Scientist: The target is a DUF551 domain-containing protein from Gammaproteobacteria, and the binder is a nanobody.
Target sequence: MNWIEIKEKYPEQWLLVEADKAHTTPSKRRHLDRISVLEQCSDGSSAFKSYREILNVFPDREYYYVHTS
Starting nanobody, numbered sequentially along the chain: EVQLAESGGGLVEPGGSLRLSCAASGRIFRLLTMGWGRQAPGKQRELVATISSLGSTDYVDSVKGRFTISRDNAKNTVYLQMNSLKPEDTAVYYCNAGHGIDGTEDELSWGQGTQVTVSS

Modelled complex:
């Protein structure tokens, strides 16, 4: 999924996501080309906790916790 | 690290059913894409069913309508219900713990496998 599709499907909530495909633009911004939603989180604190847990197991993967609003 | 243990294999007649189970270790099970793969004699291992962390399923064409993958996050367990079994389904079945890549297999974690034999 892309970010537009994710915001439509999961409005106004905290998510933990993985960037399955991403690249850095010439302006040094990270563009997420393909995204998997891993968890719908009740708040930012729970999203961050899940983010830390999975990053500890897969430190080379690209994860984000984000709000869709 | 995720450790995986498969069970539920056996000998069954064509048209029969089996339910495979895979117990996974770790606190992040709920965040993983889980899957079942199989390896028939003389062939490469292939994924046959996957289930995302949010419950979205995908199947190869040869098992669609016959196999159902499911998960129980409270028990850290993934299941494969296999119905209408055919001799072509004979293989060692392996559980897989991926991390969100559905177009490229991640070989980080496979179990030891459970034998499924479909023969009269």
């Amino acid at each position: 999924m892309n970010w537009i599709e994710i915001k439509e499907k999961y409005p106004e909530q905290w998510l933990l996501v993985e960037a399955d495909k991403a690249h850095t633009t010439p302006s040094k911004r990270r563009h997420l080309d393909r995204i998997s939603v891993l968890e719908q989180c009740s708040d930012g604190s729970s999203a961050f906790k899940s983010y830390r847990e999975i990053l500890n197991v897969f430190p080379d993967r690209e994860y984000y916790y984000v709000h869709t609003s | 690290e995720v450790q995986l243990a498969e069970s539920g294999g056996g000998l069954v007649e064509p048209g029969g059913s089996l339910r495979l189970s895979c117990a996974a270790s770790g606190r992040i099970f709920r965040l993983l894409t889980m899957g079942w793969g199989r390896q028939a004699p003389g062939k490469q291992r292939e994924l046959v069913a996957t289930i995302s962390s949010l419950g979205s399923t995908d199947y190869v064409d040869s098992v669609k309508g016959r196999f159902t993958i499911s998960r129980d996050n409270a028990k850290n367990t993934v299941y494969l219900q296999m119905n209408s079994l055919k001799p072509e389904d004979t293989a060692v079945y392996y559980c897989n713990a991926g991390h969100g890549i559905d177009g490229t297999e991640d070989e980080l974690s496979w179990g030891q496998g459970t034998q499924v034999t479909v023969s009269s």
Everything we discuss is computed, not measured: a structure prediction model's view of the interface, rather than any assay, decides whether a change counts as a gain or a loss.

Scientist: The first candidate changes two CDR1 residues of the starting design, I28V and R30N. Verdict on the pair?

Colleague: Detrimental, by prediction, and plainly so; the starting design stays the parent sequence. Ile28 lies against the target's Glu53, Ile54, Val57 and Phe58, and the shorter Val28 loses Phe58. Arg30 forms salt bridges with the target's Glu39 and Glu53 and a hydrogen bond to Ser50; Asn30 only grazes Leu38 and Glu39. Leu54 of the binder also lets go of the target's Tyr10. The likely reason is that asparagine has no positive charge to offer two glutamates, though the pair can't be split.

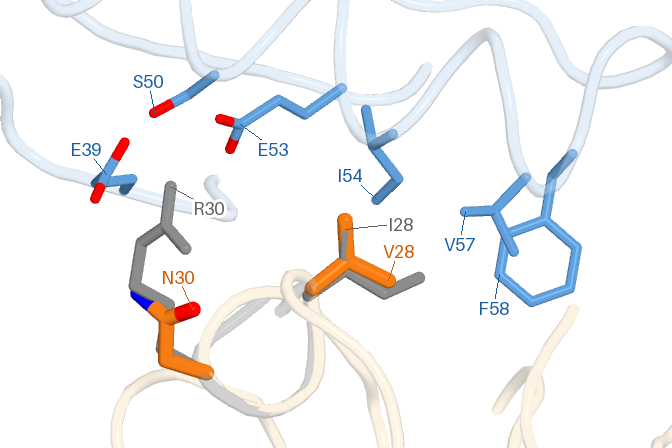
I28V and R30N in close-up, with the old side chains gray, the new ones orange, and the target's Glu39, Ser50, Glu53, Ile54, Val57 and Phe58 blue. These views use one predicted model apiece and draw its polar contacts as dashes; the text goes by what most predictions agree on, which may be fewer bonds.

Scientist: Next, L31V in CDR1 with G100R in CDR3. Tag this candidate: better, worse or tie?

Colleague: Worse, and by a large predicted margin, so neither substitution is kept. In the parent sequence, Leu31 nestles against the target's Leu16, Glu39 and Ile54, while Gly100 lies lightly alongside Glu18, Asp20 and Ser36. The model can't place the variant reliably, so there are no new contacts to compare. Perhaps valine is too short to fill leucine's place, or arginine too big for glycine's; the pair doesn't say which.

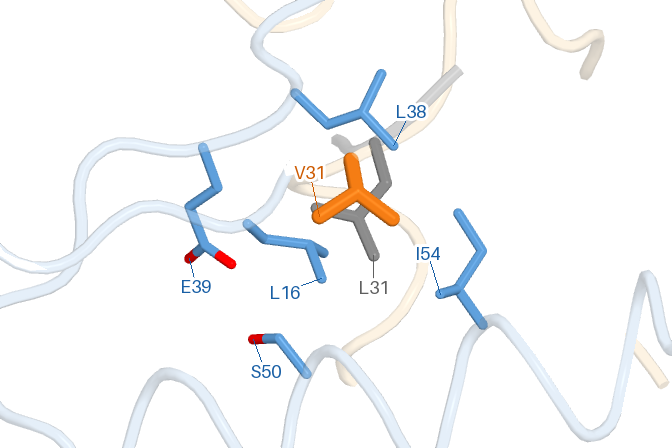
Close-up of L31V, with the target's Leu16, Leu38, Glu39, Ser50 and Ile54.

Scientist: The same two positions again, now L31T and G100L. Relative to the parent sequence, is it a tighter or a looser binder?

Colleague: Looser, the model predicts, and again by a lot. The parent sequence stands. What is at stake is unchanged: Leu31's contacts with Leu16, Glu39 and Ile54, and glycine's light touch on Glu18, Asp20 and Ser36. Once more the variant gets no dependable placement. Threonine is smaller and more polar than leucine, which probably suits Leu16 and Ile54 less well, but Leu100 may share the blame.

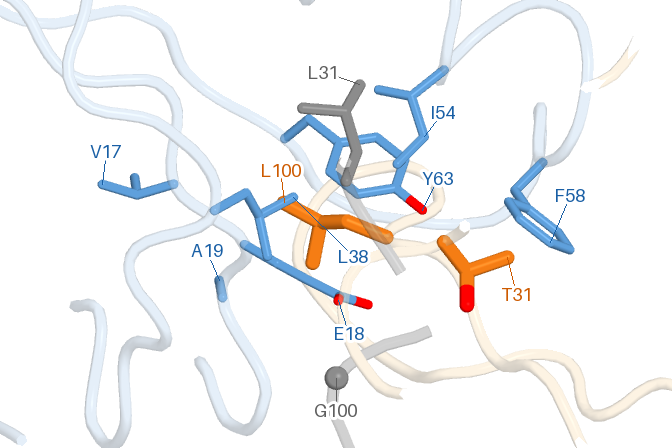
L31T and G100L, the variant laid onto the earlier design's pose, near the target's Val17, Glu18, Ala19, Leu38, Ile54, Phe58 and Tyr63.

Scientist: Now L32W in CDR1 and H99N in CDR3. Which is predicted to bind more tightly, this candidate or the parent sequence?

Colleague: The parent sequence, by a wide predicted margin, so it carries on unchanged. Its Leu32 rests on the target's Phe58. Its His99 touches Phe58 and Arg61 and hydrogen-bonds to Arg61. The variant's position on the target is too uncertain to read. One plausible cause is that asparagine is smaller than histidine and lacks its aromatic ring, but Trp32 arrives at the same time and could matter as much.

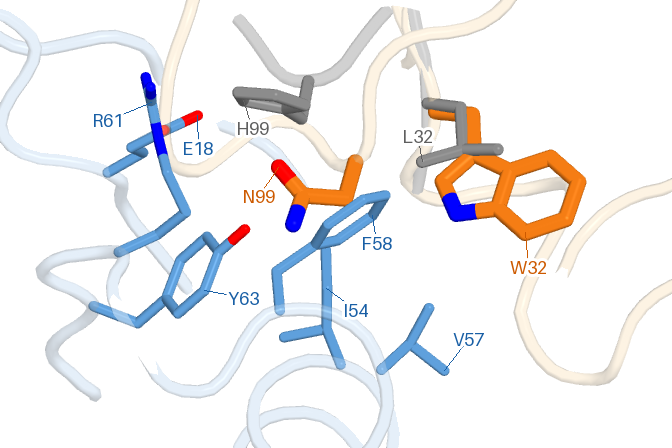
H99N and L32W, the variant laid onto the earlier design's pose, with the target's Glu18, Ile54, Val57, Phe58, Arg61 and Tyr63.

Scientist: If we make L32Y in CDR1 together with S53D in CDR2, do we lose affinity?

Colleague: Yes, predicted affinity falls sharply, and both substitutions are dropped. Leu32 sits against the target's Phe58, as before. Ser53 lies beside Leu38 of the target and hydrogen-bonds to that residue's backbone. The model has no firm placement for the variant. Aspartate puts a negative charge where a small neutral side chain sat next to a leucine, which may be the trouble, although Tyr32 can't be cleared.

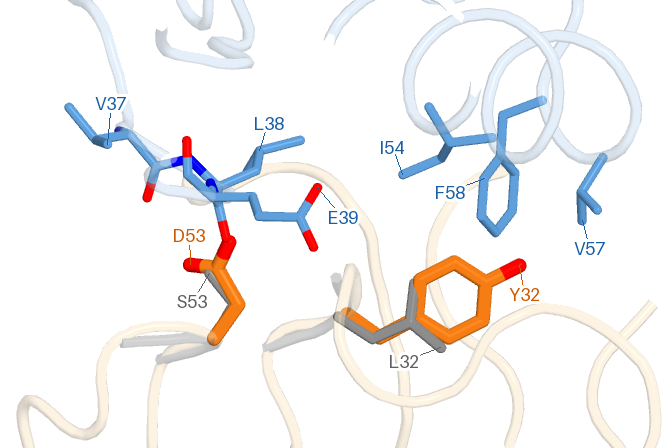
S53D and L32Y, the variant laid onto the earlier design's pose, beside the target's Val37, Leu38, Glu39, Ile54, Val57 and Phe58.

Scientist: I28T in CDR1, with G103V in CDR3. Does that compromise recognition of the target?

Colleague: Yes, recognition is predicted to be compromised, a plain loss, and the parent sequence is retained. Ile28 gives up Glu53, Ile54, Val57 and Phe58; Thr28 has only a faint contact with the target's Arg61. Position 103 has no lasting contact either way. Threonine is more polar than isoleucine, so it probably fits that greasy patch less well. The nanobody also settles differently on the target, so residue-by-residue comparison goes only so far.

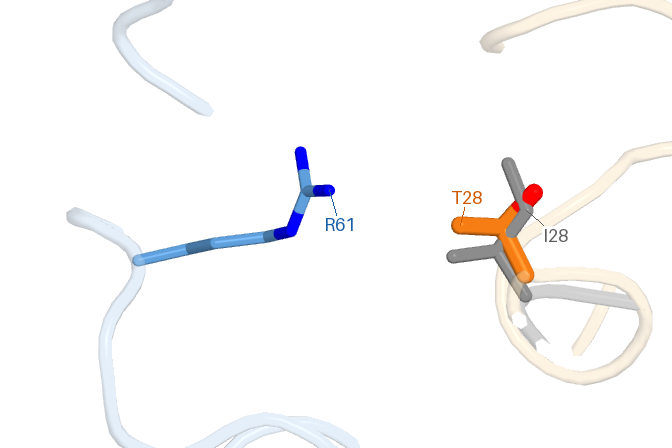
I28T with the old binder laid onto the new pose, and the target's Arg61.

Scientist: Two CDR3 substitutions, I101M and E105L. Verdict?

Colleague: Beneficial, by prediction, and a plain gain. Both are carried forward, so the parent sequence now has Met101 and Leu105. The contacts don't explain it: Ile101 lightly touches the target's Asp20 and Arg34, Met101 only Asp20, and position 105 makes no lasting contact before or after. The credit belongs to the pair, with the reason left open.

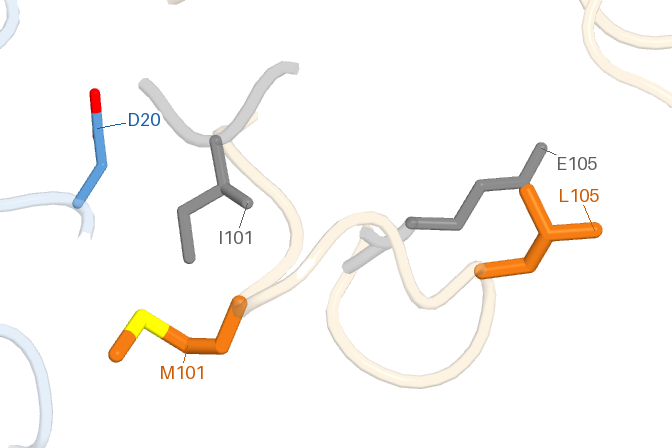
I101M and E105L with the old binder laid onto the new pose, and the target's Asp20.

Scientist: On that new parent sequence, D102W and D106E, both in CDR3. Better, worse or tie?

Colleague: Worse, as predicted, by a plain margin; neither is adopted. Asp102 has a slight contact with the target's Arg34, and Trp102 has none that lasts. Glu106, though, gains a salt bridge to Arg61 where Asp106 had nothing, His99 reaches Tyr63, and Leu108 meets Phe58. On contacts alone this looks like an improvement, so they don't explain the loss. A longer list of contacts isn't always a better interface.

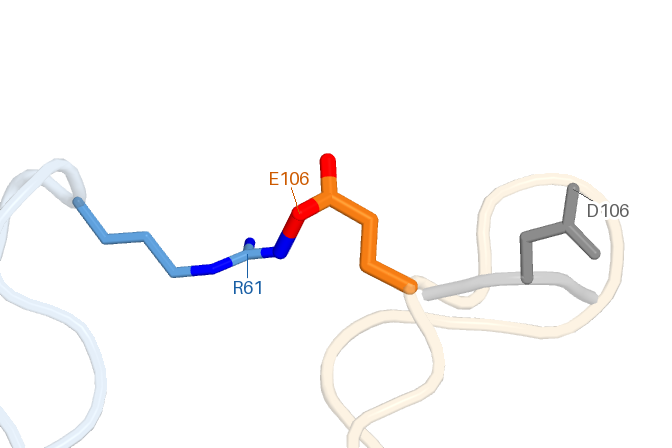
D106E with the old binder laid onto the new pose, and the target's Arg61.

Scientist: D102W again, this time with T104P, also in CDR3. Is the candidate a tighter or a looser binder than the parent sequence?

Colleague: Looser, according to the prediction, and plainly so. The parent sequence is unchanged. Here Trp102 does find the target, lying against Asp20 and Arg34, while position 104 touches nothing lasting in either version. The backbone of Gly98 gains a hydrogen bond to Arg61, but His99 loses Glu18. That is a mixed exchange, and it doesn't clearly account for the result.

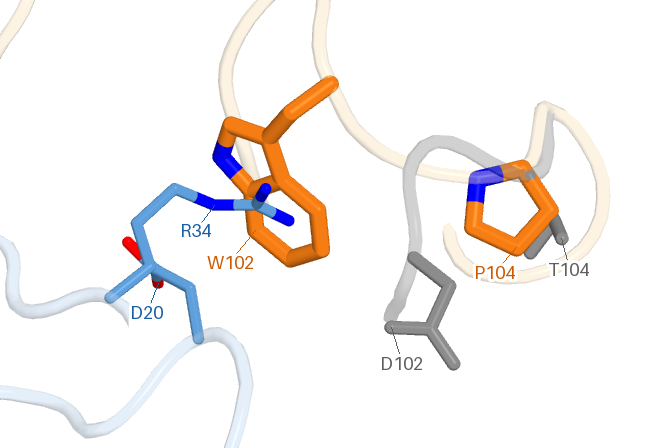
D102W and T104P with the old binder laid onto the new pose, and the target's Asp20 and Arg34.

Scientist: I28E in CDR1 and S109F in CDR3. Compared with the parent sequence, which is predicted to bind more tightly?

Colleague: The parent sequence is, by a large predicted margin, and it goes forward as it was. Ile28 sits among the target's Glu53, Ile54, Val57 and Phe58, whereas Ser109 has no lasting contact to lose. The variant can't be placed with any assurance. A likely reason is that glutamate brings a negative charge to a mostly greasy patch that also holds Glu53. Phe109 came along too, so its part is unknown.

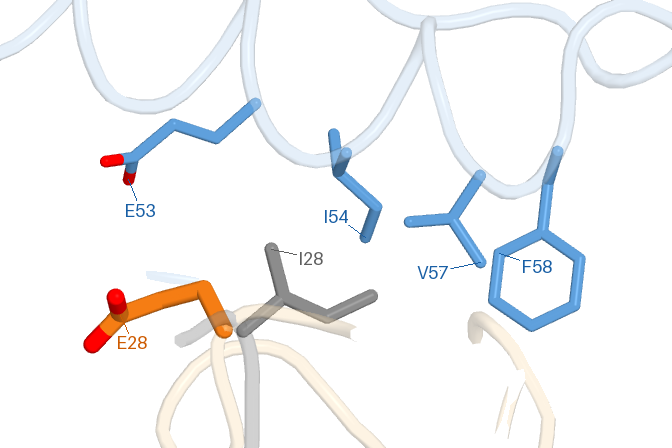
I28E, the variant laid onto the earlier design's pose, with the target's Glu53, Ile54, Val57 and Phe58.

Scientist: If we make R27N in CDR1 and G98Y in CDR3, do we lose affinity?

Colleague: No, predicted affinity is kept, about level with the parent sequence. A tie isn't adopted, so Arg27 and Gly98 stay. Arg27 only skims the target's Glu53, and Asn27 rests against it more fully. Position 98 has no lasting contact in either version, while Leu108 picks up Phe58. Those small gains don't show up in the outcome, and the contacts don't say why.

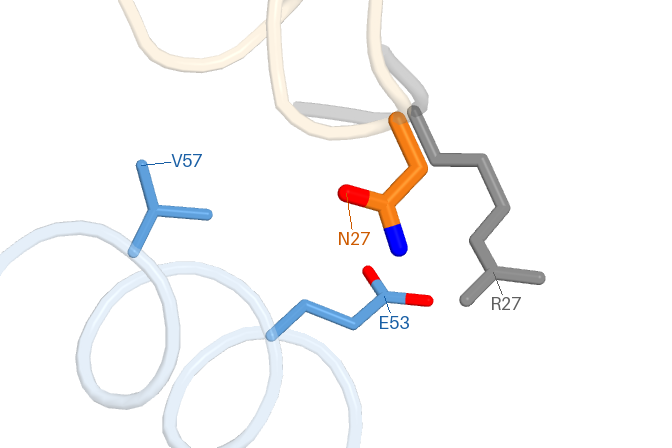
Close-up of R27N, with the target's Glu53 and Val57.

Scientist: L32Q in CDR1 with D102E in CDR3. Does this compromise recognition of the target?

Colleague: No, recognition is predicted to improve, and by a large margin. Both substitutions join I101M and E105L in the parent sequence. At the edited positions, contact actually shrinks: Gln32 only brushes Phe58, where Leu32 lay against it, and Glu102 gives up Asp102's slight touch on Arg34. The gains are elsewhere in CDR3. The backbone of His99 hydrogen-bonds to the target's Tyr63, and Met101 settles on Glu18 while its backbone hydrogen-bonds to that same residue. A better-seated CDR3 may be the reason, but which substitution brings it about isn't resolved.

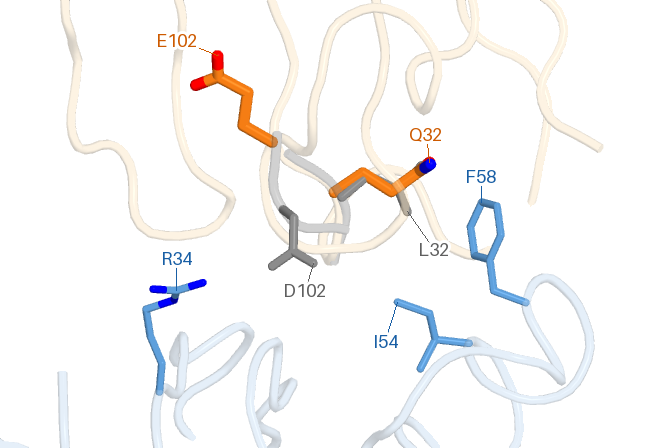
Close-up of L32Q and D102E, with the target's Arg34, Ile54 and Phe58.

Scientist: Two CDR1 substitutions on the updated parent sequence, I28M and L31D. Verdict?

Colleague: Detrimental, the model predicts, and severely. Neither is kept. Ile28 still covers Glu53, Ile54, Val57 and Phe58, and Leu31 now touches Ser50 as well as Leu16, Glu39 and Ile54. The variant has no placement worth trusting. Asp31 would put a negative charge near Glu39 and among greasy neighbors, a probable source of trouble. Met28 stays greasy, but its share can't be separated.

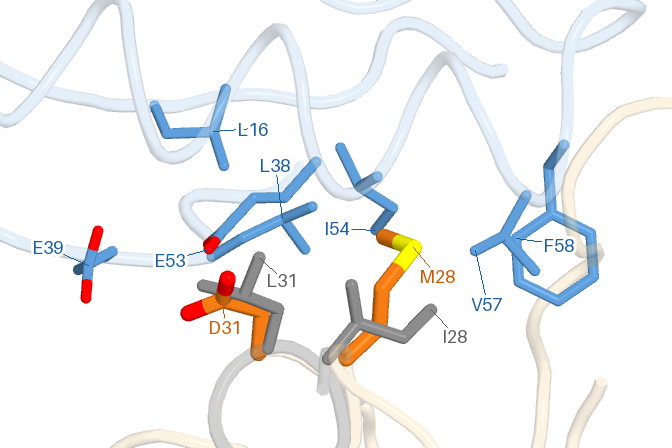
I28M and L31D, the variant laid onto the earlier design's pose, with the target's Leu16, Leu38, Glu39, Glu53, Ile54, Val57 and Phe58.

Scientist: L31N in CDR1 and E107Q in CDR3. How would you tag it: better, worse or tie?

Colleague: Worse, with a large predicted drop, so the parent sequence holds. Leu31 has the contacts I just described, and Glu107 makes a salt bridge with the target's Arg61. No reliable arrangement comes out for the variant. Asparagine is polar where leucine is greasy, and glutamine has no charge with which to hold Arg61. Either could plausibly hurt, and the pair doesn't rank them.

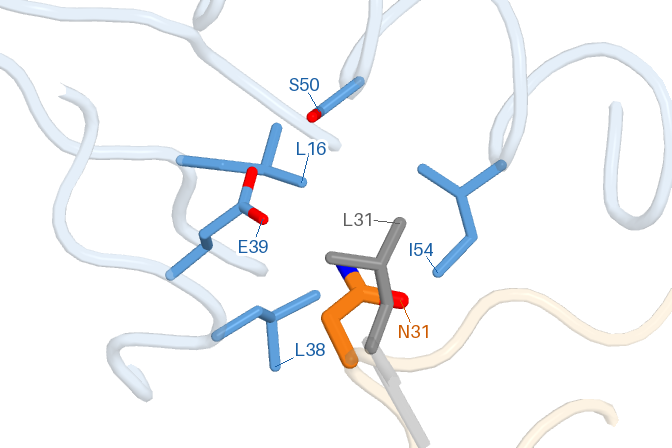
L31N, the variant laid onto the earlier design's pose, with the target's Leu16, Leu38, Glu39, Ser50 and Ile54.

Scientist: R27E in CDR1 and H99D in CDR3. Is that a tighter or a looser binder than the parent sequence?

Colleague: Looser by far, in the model's estimate, and both are left out. Arg27 now has a salt bridge to the target's Glu53; Glu27 keeps only a glancing contact. His99 hydrogen-bonds to Glu18 and Arg61, lies against Phe58 and Arg61, and uses its backbone to bond Tyr63. Asp99 holds none of that. Leu54 also loses Tyr10, Met101 loses its packing on Glu18, and Glu107 loses its salt bridge to Arg61. Both substitutions add negative charge near target glutamates, which probably contributes.

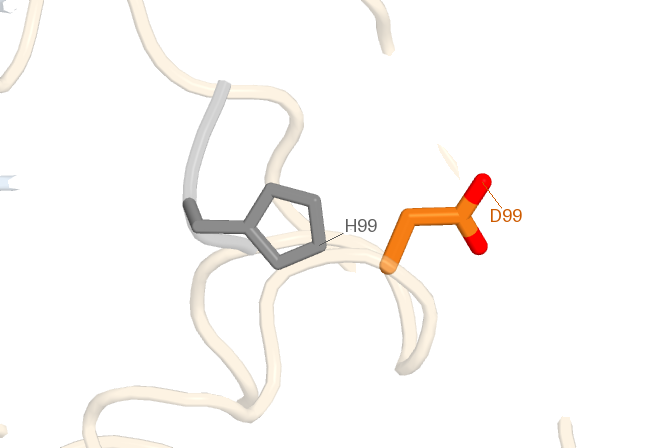
H99D with the old binder laid onto the new pose, where no target residue is close enough to be drawn.

Scientist: L54F in CDR2 and G100D in CDR3. Which is the tighter predicted binder, this or the parent sequence?

Colleague: The parent sequence, by a wide predicted margin, and it remains in place. Leu54 fits against the target's Tyr10 and Val37. Gly100 has slight contacts with Glu18, Leu38, Ile54 and Tyr63. The variant's placement is too doubtful to interpret. Phenylalanine is bulkier than leucine, and any side chain at 100 adds bulk where glycine has almost none, so crowding is a reasonable guess at either site.

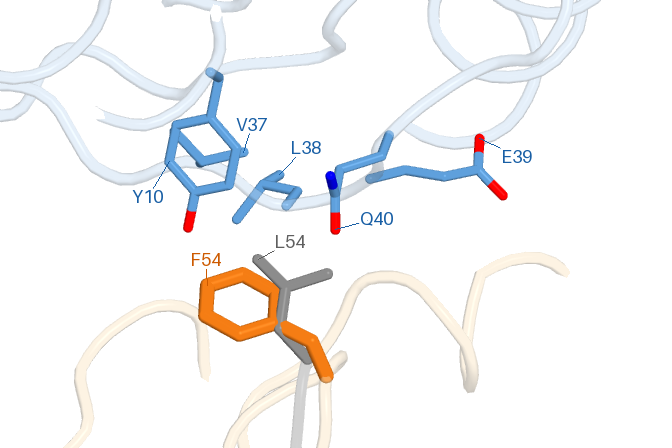
L54F, the variant laid onto the earlier design's pose, with the target's Tyr10, Val37, Leu38, Glu39 and Gln40.

Scientist: If we make R30E and L31N, neighbors in CDR1, do we lose affinity?

Colleague: Yes, a great deal of it, by prediction, and the parent sequence keeps both residues. Arg30 bridges Glu39 and Glu53 and hydrogen-bonds to Ser50, while Leu31 covers Leu16, Glu39, Ser50 and Ile54. The model can't settle the variant on the target. Glu30 would set a negative charge against two glutamates, so repulsion is a likely part of it, with Asn31 possibly adding to the damage.

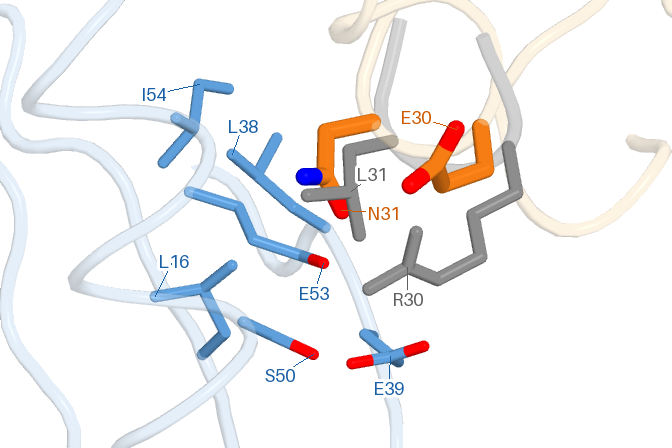
L31N and R30E, the variant laid onto the earlier design's pose, with the target's Leu16, Leu38, Glu39, Ser50, Glu53 and Ile54.

Scientist: L31F in CDR1 with S53G in CDR2. Does it compromise recognition?

Colleague: Yes, recognition is predicted to suffer badly, and neither substitution goes forward. Leu31's neighbors are the same four target residues, and Ser53 still hydrogen-bonds to the backbone of Leu38. The variant has no pose to rely on. Glycine has no side chain to make that bond, and phenylalanine is greasy but larger than leucine. Either change may be to blame.

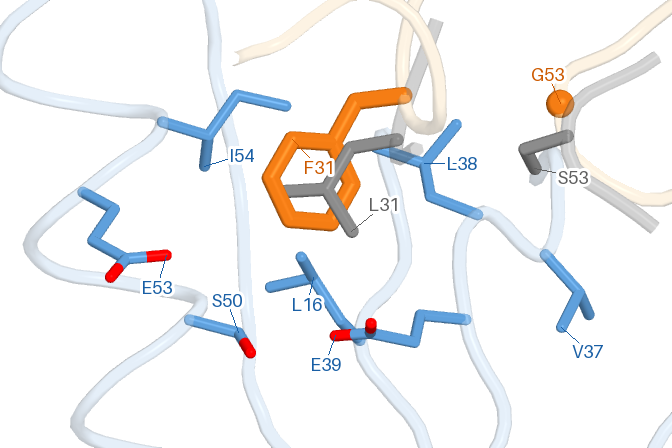
Close-up of L31F and S53G, with the target's Leu16, Val37, Leu38, Glu39, Ser50, Glu53 and Ile54.

Scientist: I28T in CDR1 and M101I in CDR3, which puts back the starting residue at 101. Verdict?

Colleague: Detrimental, by a large predicted margin, so Ile28 and Met101 both stay. Ile28 covers Glu53, Ile54, Val57 and Phe58. Met101 lies along Glu18, Asp20 and Ser36, with its backbone hydrogen-bonded to Glu18. The variant can't be positioned with confidence. Threonine's greater polarity probably suits the greasy patch poorly, as before, but the return to isoleucine at 101 is mixed in.

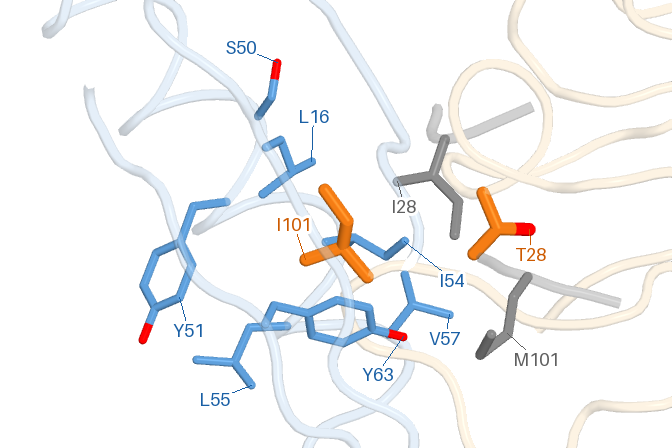
M101I and I28T, the variant laid onto the earlier design's pose, with the target's Leu16, Ser50, Tyr51, Ile54, Leu55, Val57 and Tyr63.

Scientist: So which sequence comes out on top?

Colleague: The parent sequence as it now stands: the starting design plus I101M, E105L, L32Q and D102E. It is predicted to be far better than the start, and the model is confident of its interface.
Final design: EVQLAESGGGLVEPGGSLRLSCAASGRIFRLQTMGWGRQAPGKQRELVATISSLGSTDYVDSVKGRFTISRDNAKNTVYLQMNSLKPEDTAVYYCNAGHGMEGTLDELSWGQGTQVTVSS

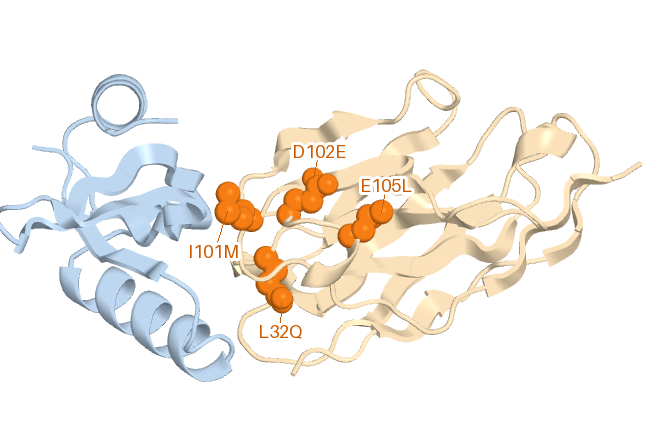
The whole final complex, with the target pale blue, the binder pale orange, and the side chains that differ from the start shown as orange spheres.

Scientist: What does this target want from a binder, then?

Colleague: The predictions favor a greasy core in CDR1 with charges matched around it. Ile28 covers Ile54, Val57 and Phe58, and every candidate that replaced it ranked lower. Leu31 sits between Leu16 and Ile54, and valine, threonine, aspartate, asparagine and phenylalanine all came with large losses there. So keep a greasy side chain of the right size at both. These substitutions always had partners, so the pattern is suggestive, not proven.

Around that core, the target's Glu39 and Glu53 call for positive charge. Arg30 meets both, and Arg27 adds to Glu53, though R27N in a pair cost nothing, so position 27 looks more forgiving. On the other side, Arg61 suits His99 and the negative Glu107.

In CDR2, the predictions favor a small serine at 53, bonded to Leu38's backbone, and leucine at 54 against Tyr10 and Val37. In CDR3, they favor glycine at 100, histidine at 99, and methionine at 101 beside Glu18, Asp20 and Ser36. Position 32 tolerates a polar glutamine, at least alongside D102E, so not every residue near Phe58 has to be greasy.

What to avoid is negative charge facing Glu39 or Glu53, polar or poorly sized replacements at 28 and 31, and side chains at 100. Tryptophan at 102 is also disfavored, having ranked lower in both of its pairings. And don't judge by contacts alone: D106E gained a salt bridge in a candidate that still ranked worse.